Student: The target is large ribosomal subunit protein uL24 from unclassified Elusimicrobiota, possibly just one domain: MLRLKKKDMVMVMAGKDKGKKGEIKEMHPETGKVVVMGVNIVSKHKRTTKEKPGGIHKLEAPIHISNVQLICPKCAKPVKIKVIPAPSGDKMRACRKCGEVIL

The starting binder is a nanobody: QVQLVESGGGLVQAGGSLRLSCAASGYTFRILIRGWYRQAPGKERELVAGIIVSVDATYYADSVKGRFTISRDNAKNTVYLQMNSLKPEDTAVYYCAALPFANMDNFYWGQGTQVTVSS

Here is the predicted structure of the unmutated complex.
Amino acid sequence: MLRLKKKDMVMVMAGKDKGKKGEIKEMHPETGKVVVMGVNIVSKHKRTTKEKPGGIHKLEAPIHISNVQLICPKCAKPVKIKVIPAPSGDKMRACRKCGEVIL
Amino acid sequence: QVQLVESGGGLVQAGGSLRLSCAASGYTFRILIRGWYRQAPGKERELVAGIIVSVDATYYADSVKGRFTISRDNAKNTVYLQMNSLKPEDTAVYYCAALPFANMDNFYWGQGTQVTVSS
Repeated sequence: MLRLKKKDMVMVMAGKDKGKKGEIKEMHPETGKVVVMGVNIVSKHKRTTKEKPGGIHKLEAPIHISNVQLICPKCAKPVKIKVIPAPSGDKMRACRKCGEVIL
Repeated sequence: QVQLVESGGGLVQAGGSLRLSCAASGYTFRILIRGWYRQAPGKERELVAGIIVSVDATYYADSVKGRFTISRDNAKNTVYLQMNSLKPEDTAVYYCAALPFANMDNFYWGQGTQVTVSS
């Protein structure tokens, strides 16, 4: 079970974007990376084509999952997660600070 | 530690009803999950009903949906299982379970209460 999911609110814990918060847009499990809204914005040159003007385009580049931490919706803070058993037999995530179940 | 005591089991005819109770005592601060499980002879323990306390979400095994209702009384630290339209296949030892915030690794279990449904 991945500890983070698309649409989780996370905080960047290291690097140039430390302290920024954003929603996860994409999970890249093969590389252990995530794309977070408003985080790790890079410029890419795109060539002019018949259909589109070229130039500099900005987009969120992936960052390593180890550099973000889930924000607990109750605590409103970055927290560590405990994977706990659900009544259904599936697994759930709980905030280690307050116990809030994070669906 | 959390201690759980079940009560309300017994013998009942098919189609009848029983209400099980599970009182929690000891360190009951912030219990995350309360639930009912059952184990028939020769079978593995299975979920019957559960509550995820922080989001007030309930779960039921398919075999009991529409017949059983889990509820709780927070003032008494007690959960209930209302069992209606009982069938012989509901015969089992019923265990209550709790997952406290203080120890999220494993459920705490009560001693169990026998429910026997005669045809």

Where do they meet?

Tutor: Along target strands and loops from Lys82 onward, where Ile84, Pro85, Pro87, Met92 and Val101 offer nonpolar surface. All three binder CDR loops take part. Numbering is sequential along each chain, not an antibody scheme. The structures and their binding effects are computed, and neither has been tested experimentally.

Student: What do the binder changes L99R and F107W do? In CDR3, Leu99 touches target Ile84 and Pro85, and Phe107 shares that proline.

Tutor: The variant is expected to be a far weaker binder than the template, our running best. It has no reliable placement, but added charge and bulk may suit this nonpolar patch poorly.

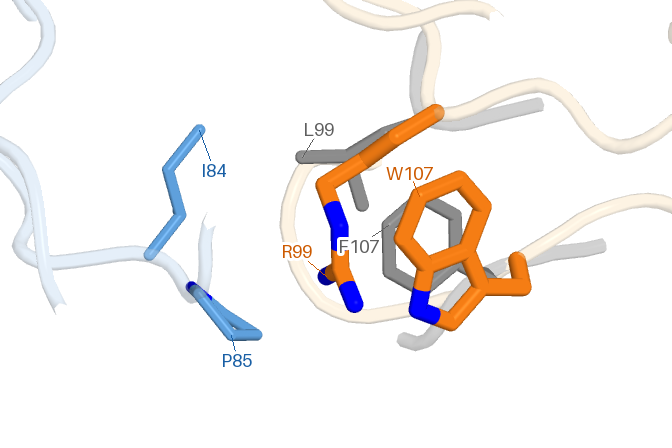
L99R and F107W near target Ile84 and Pro85, with old side chains gray, new ones orange and target residues blue. Only one of the repeated predictions is pictured each time, with dashes for its possible hydrogen bonds; the text follows the consensus of the predictions, so the two can differ.

Student: And R30D, L32Q, I51V and Y59L? Binder Arg30 hydrogen-bonds to target Cys98's backbone, Leu32 meets target Gly99, Ile51 grazes target Pro87, and Tyr59 covers target Pro87 and Ser88.

Tutor: A much weaker binder is expected. Its position is uncertain, and no single change can be blamed.

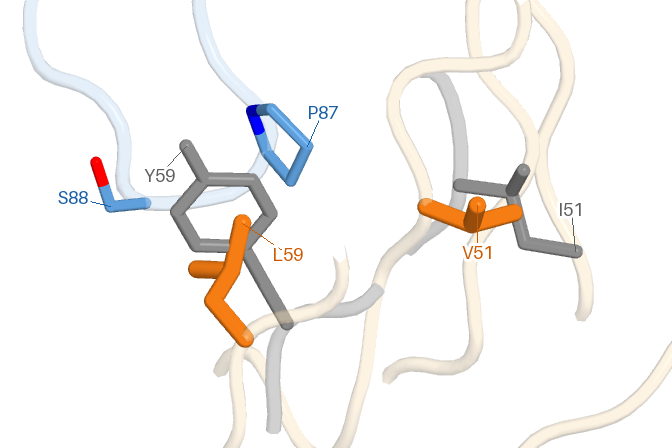
Y59L and I51V near target Pro87 and Ser88.

Student: What about I52F with F101L? CDR2's Ile52 contacts target Pro87, Met92 and Val101, while CDR3's Phe101 lies along target Arg96 through Gly99.

Tutor: This is expected to be a far weaker binder. No dependable fit emerges; perhaps one site gains too much bulk while the other loses a useful ring.

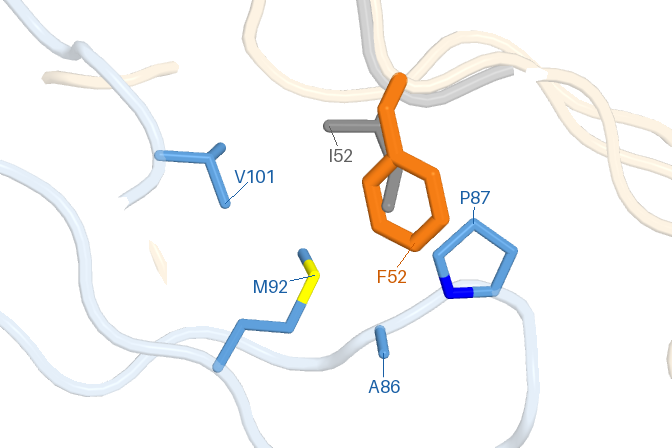
I52F laid onto the template's pose, near target Pro87, Met92 and Val101.

Student: How do R30K and V55I fare? Binder Arg30 bonds to target Cys98's backbone, and Val55 in CDR2 just brushes target Val101.

Tutor: The result is expected to be a stronger binder and becomes the template. Lys30 keeps the bond, and Ile55 reaches target Leu103. That extra hydrophobic contact may help, though neither change is tried alone.

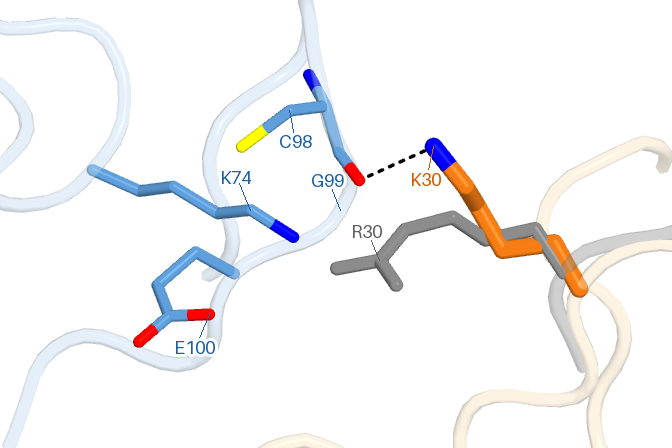
R30K near target Lys74, Cys98 and Glu100.

Student: Suppose I52V accompanies F101L, changing the isoleucine on target Pro87, Met92 and Val101 and the ring along target Arg96 through Gly99?

Tutor: Expect a weaker binder. Val52 misses target Val101, Leu101 retains only target Cys98, and binder Leu99 leaves target Pro85. Reduced packing is a plausible cause.

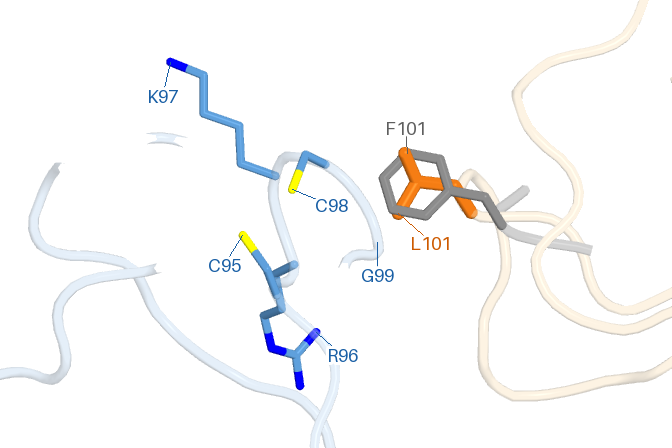
F101L beside target Cys95 through Gly99.

Student: What of K30I and S54I? Binder Lys30 bonds to target Cys98's backbone; Ser54 touches target Glu100 and bonds to target Val101's backbone.

Tutor: That pair is expected to make a much weaker binder. The contacts are unresolved, but isoleucine side chains cannot hydrogen-bond, which could matter at either position.

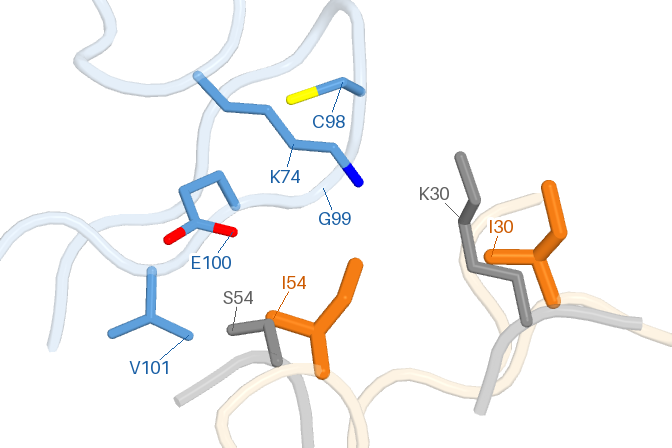
S54I and K30I near target Cys98, Glu100 and Val101.

Student: In CDR1, Leu32 rests on target Gly99 and Ile33 on target Pro87. What follows from L32A and I33F?

Tutor: A far weaker binder is expected, with no trustworthy arrangement to inspect. Alanine might leave a gap, or phenylalanine might crowd the proline.

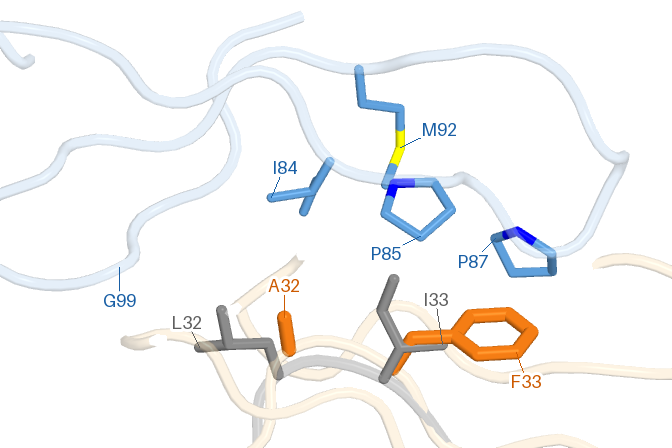
I33F and L32A laid onto the template's pose, near target Pro87 and Gly99.

Student: And L32F, I33A, Y59S and F101L? The old residues touch target Gly99, Pro87, Ser88 and Arg96 through Gly99, respectively.

Tutor: This too is expected to be a much weaker binder. It cannot be placed reliably, though shrinking three contacting side chains probably costs packing.

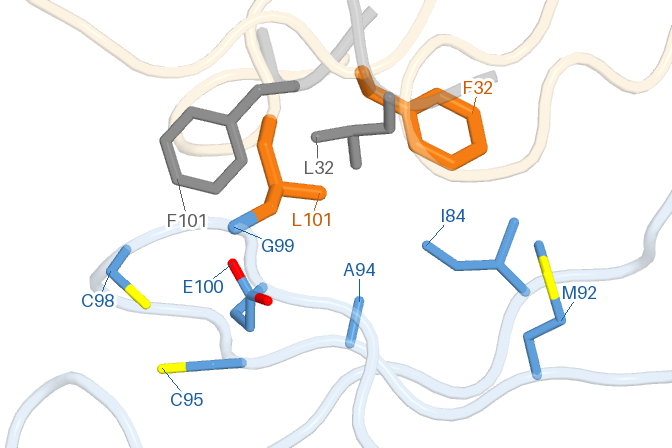
F101L and L32F near target Cys95, Cys98 and Gly99.

Student: What if F101L comes with V53S? Binder Val53 has no lasting target contact, whereas Phe101 spans target Arg96 through Gly99.

Tutor: The variant is expected to be a weaker binder. Leu101 misses target Gly99. Binder Ile33 gains target Met92, but packing on target Val101, Leu103 and Pro85 thins. Losing the ring is the likelier cause, although serine could alter CDR2 indirectly.

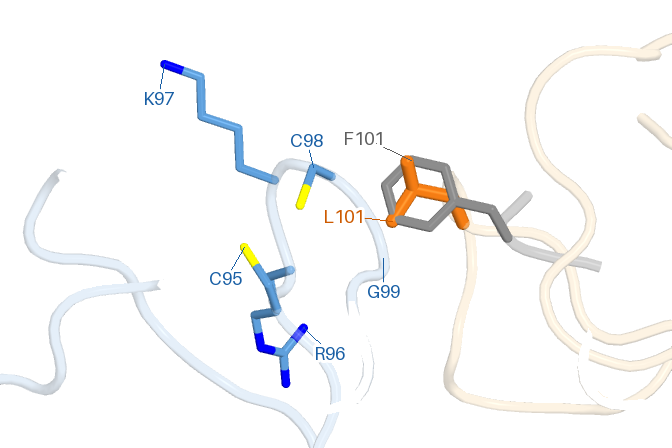
F101L alongside target Cys95 through Gly99.

Student: Consider I52V, S54T, Y59D and M104Q. Binder Ile52 touches target Pro87, Met92 and Val101; Ser54, target Glu100 and Val101; Tyr59, target Ser88; and Met104, target Lys82 and Ile84.

Tutor: Together they are expected to give a far weaker binder. The modeled complex is too uncertain for contacts to explain why.

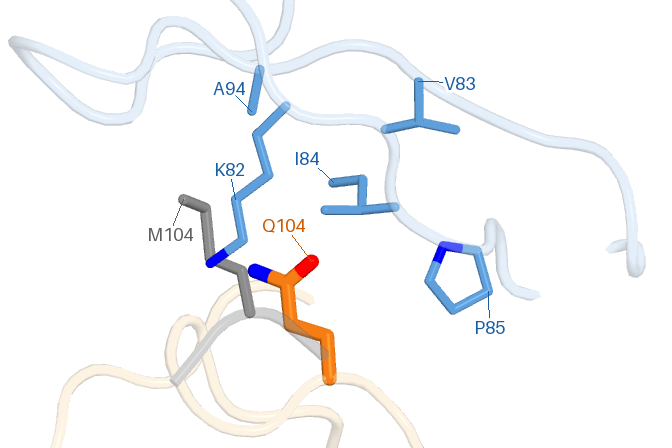
M104Q near target Lys82, Ile84 and Pro85.

Student: How about I52L with F101L? Again, the isoleucine meets target Pro87, Met92 and Val101, and the ring meets target Arg96 through Gly99.

Tutor: Expect a much weaker binder, without a settled orientation. Since F101L costs less alongside I52V, leucine's different branching may fit position 52 poorly.

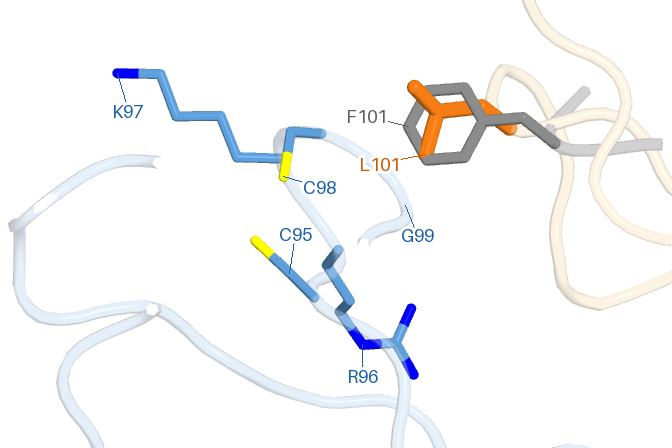
F101L with target Cys95 through Gly99.

Student: What happens with R34M, I52V, A57K and F107Y? Binder Arg34 and Ala57 lack steady contacts, Ile52 sits on target Pro87, Met92 and Val101, and Phe107 on target Pro85.

Tutor: This is expected to be a stronger binder, and all four changes enter the template. Tyr107 still lies against target Pro85 and adds a hydrogen bond to its backbone. Val52 keeps target Met92 and Val101, while Met34 and Lys57 make no persistent contact. Tyrosine's hydroxyl is an appealing explanation, but its contribution isn't isolated.

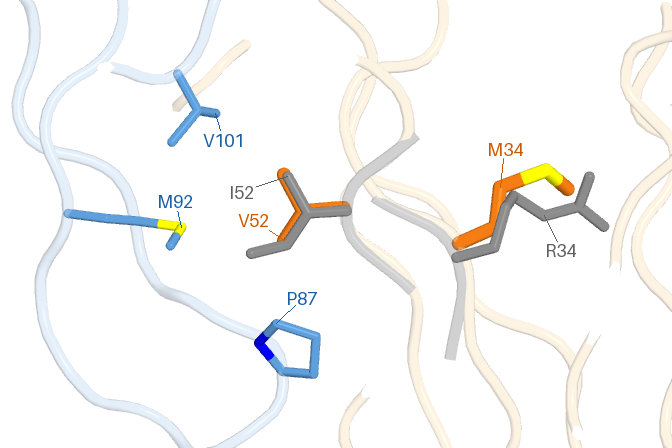
I52V and R34M with target Pro87, Met92 and Val101.

Student: And I55P with P100V? Binder Ile55 now touches target Val101 and Leu103, while Pro100 in CDR3 has no regular partner.

Tutor: A stronger binder is expected, so both carry forward. Pro55 keeps those contacts. Binder Ser54 now hydrogen-bonds to target Glu100 and pairs backbone to backbone with target Val101. Binder Leu47 gains target Ser88, while Tyr59 loses target Ala86 and Pro87. Proline's restricted backbone may position its neighbor better, although Val100, still without steady contact, could help by relaxing CDR3.

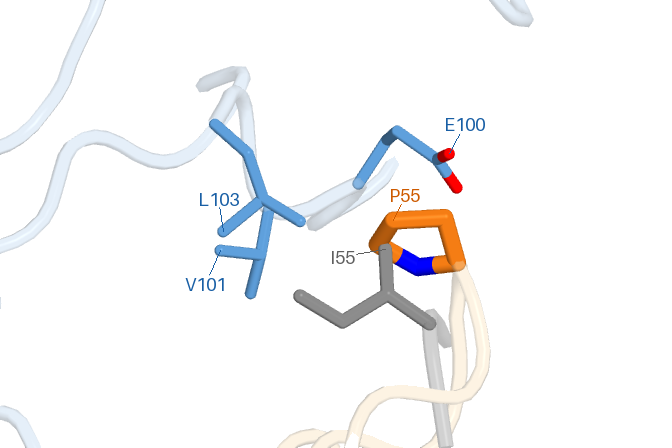
I55P near target Glu100, Val101 and Leu103.

Student: What about I33L, S54L, L99F and Y107F? Binder Ile33 touches target Pro87, Ser54 makes those two bonds, Leu99 meets target Ile84 and Pro85, and Tyr107 bonds to the target backbone at Pro85 and Ala86.

Tutor: That variant is expected to be a far weaker binder. Its geometry is unclear, but removing two bonding hydroxyls may contribute.

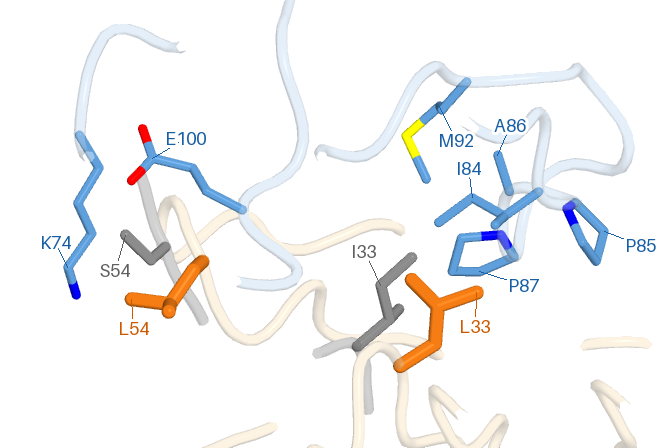
S54L and I33L near target Pro87, Met92 and Glu100.

Student: And I33V with S54K, where the isoleucine touches target Pro87 and the serine bonds to target Glu100 and Val101?

Tutor: A weaker binder is expected. Val33 keeps its contact and Lys54 keeps the backbone pairing, but merely rests against target Glu100. Binder Tyr107 also loses its bond to target Ala86. An opposite charge may be no substitute for a well-placed hydrogen bond.

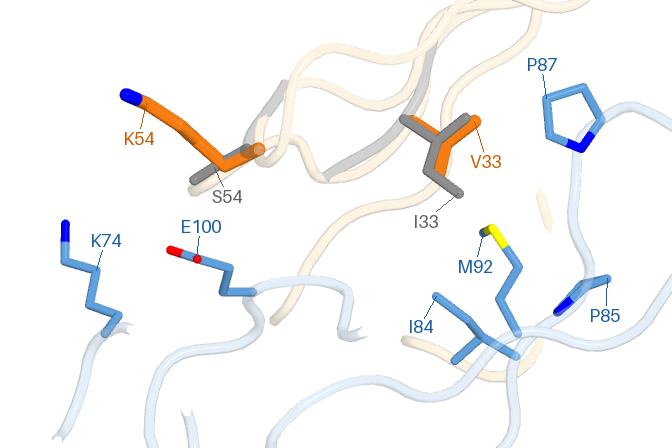
S54K and I33V near target Pro87 and Glu100.

Student: In CDR2, Gly50 skims target Pro87 and Lys57 skims target Leu103. What do G50S and K57S do?

Tutor: Binding is expected to stay about the same, so the template stands. Ser50 sits more fully on target Pro87, Ser57 remains peripheral, and Tyr107 trades its bond to target Ala86 for packing. Small gains and losses may cancel.

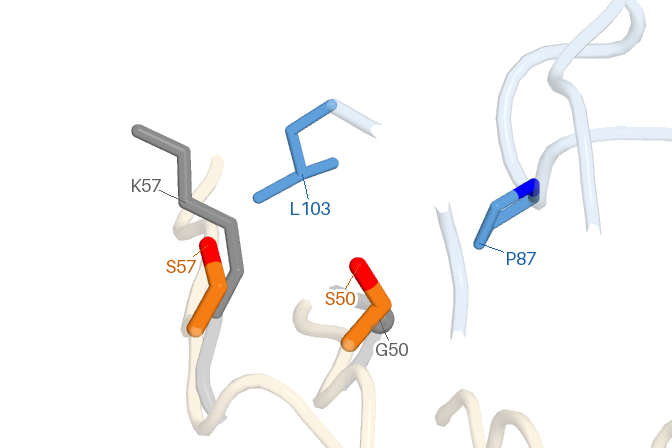
G50S and K57S near target Pro87 and Leu103.

Student: How do V53E, P55I, F101L and N106T fare? Binder Pro55 touches target Val101 and Leu103, Phe101 covers target Arg96 through Gly99, and Val53 and Asn106 have no consistent contacts.

Tutor: The combination is expected to be a weaker binder. Ile55 keeps both partners, but Leu101 holds only target Lys97 and Cys98, and binder Ser54 loses its bond to target Glu100. Either loss could matter.

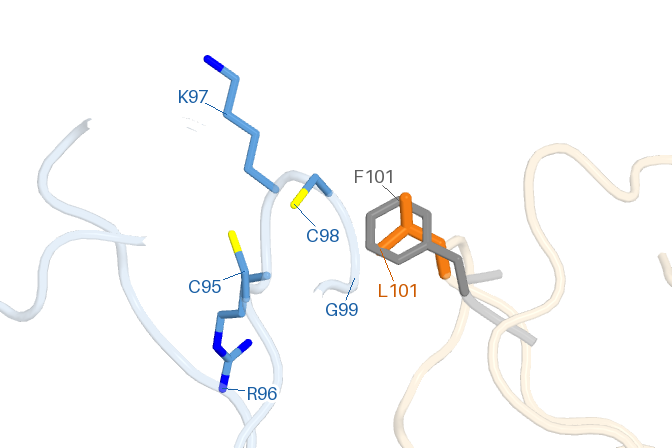
F101L next to target Cys95 through Gly99.

Student: What of I33A, G50S, S54D and Y107L? Binder Ile33 and, faintly, Gly50 touch target Pro87. Ser54 bonds to target Glu100 and Val101, and Tyr107 to target Pro85 and Ala86.

Tutor: Expect a far weaker binder. Ala33 and Ser50 only graze the target, Leu107 has no stable contact, and Asp54 puts negative charge beside target Glu100. Binder Tyr37 also loses its bond to target Pro87's backbone. Repulsion and lost contacts probably combine.

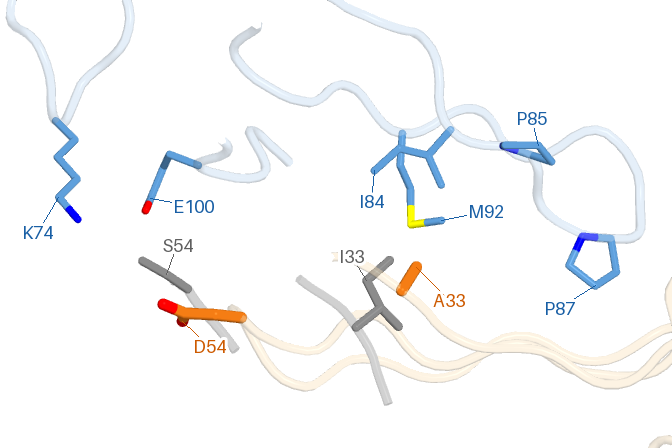
S54D and I33A near target Ile84, Pro87 and Glu100.

Student: Which design comes out best overall?

Tutor: The template carrying R30K, R34M, I52V, V55P, A57K, P100V and F107Y: QVQLVESGGGLVQAGGSLRLSCAASGYTFKILIMGWYRQAPGKERELVAGIVVSPDKTYYADSVKGRFTISRDNAKNTVYLQMNSLKPEDTAVYYCAALVFANMDNYYWGQGTQVTVSS

It is expected to be a far stronger binder than the start, with moderate confidence in its modeled interface.

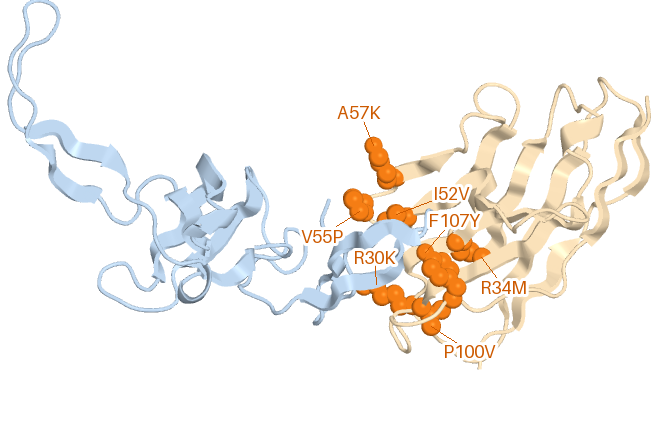
The whole final complex, with the target pale blue, the binder pale orange and side chains that differ from the start as orange spheres.

Student: So what does this target want from a binder?

Tutor: The predictions favor nonpolar packing combined with hydrogen bonds to the target's backbone. In CDR3, that means Phe101's ring along target Arg96 through Gly99, Tyr107's ring and hydroxyl at target Pro85 and Ala86, hydrophobic Leu99 and Met104 on target Ile84, and Asp105 in a salt bridge with target Lys82.

Binder Ile33, Tyr37 and Leu47 gather around target Pro87, Leu32 covers target Gly99, and a donor such as Lys30 reaches target Cys98's backbone. In CDR2, compact Val52, Ser54 and Pro55 suit target Glu100, Val101 and Leu103.

The predictions disfavor variants with leucine at binder position 101, leucine or phenylalanine at 52, or replacements for Ile33, Leu99 or Ser54, including an acid facing target Glu100. Every change comes with others, so these preferences remain inferences.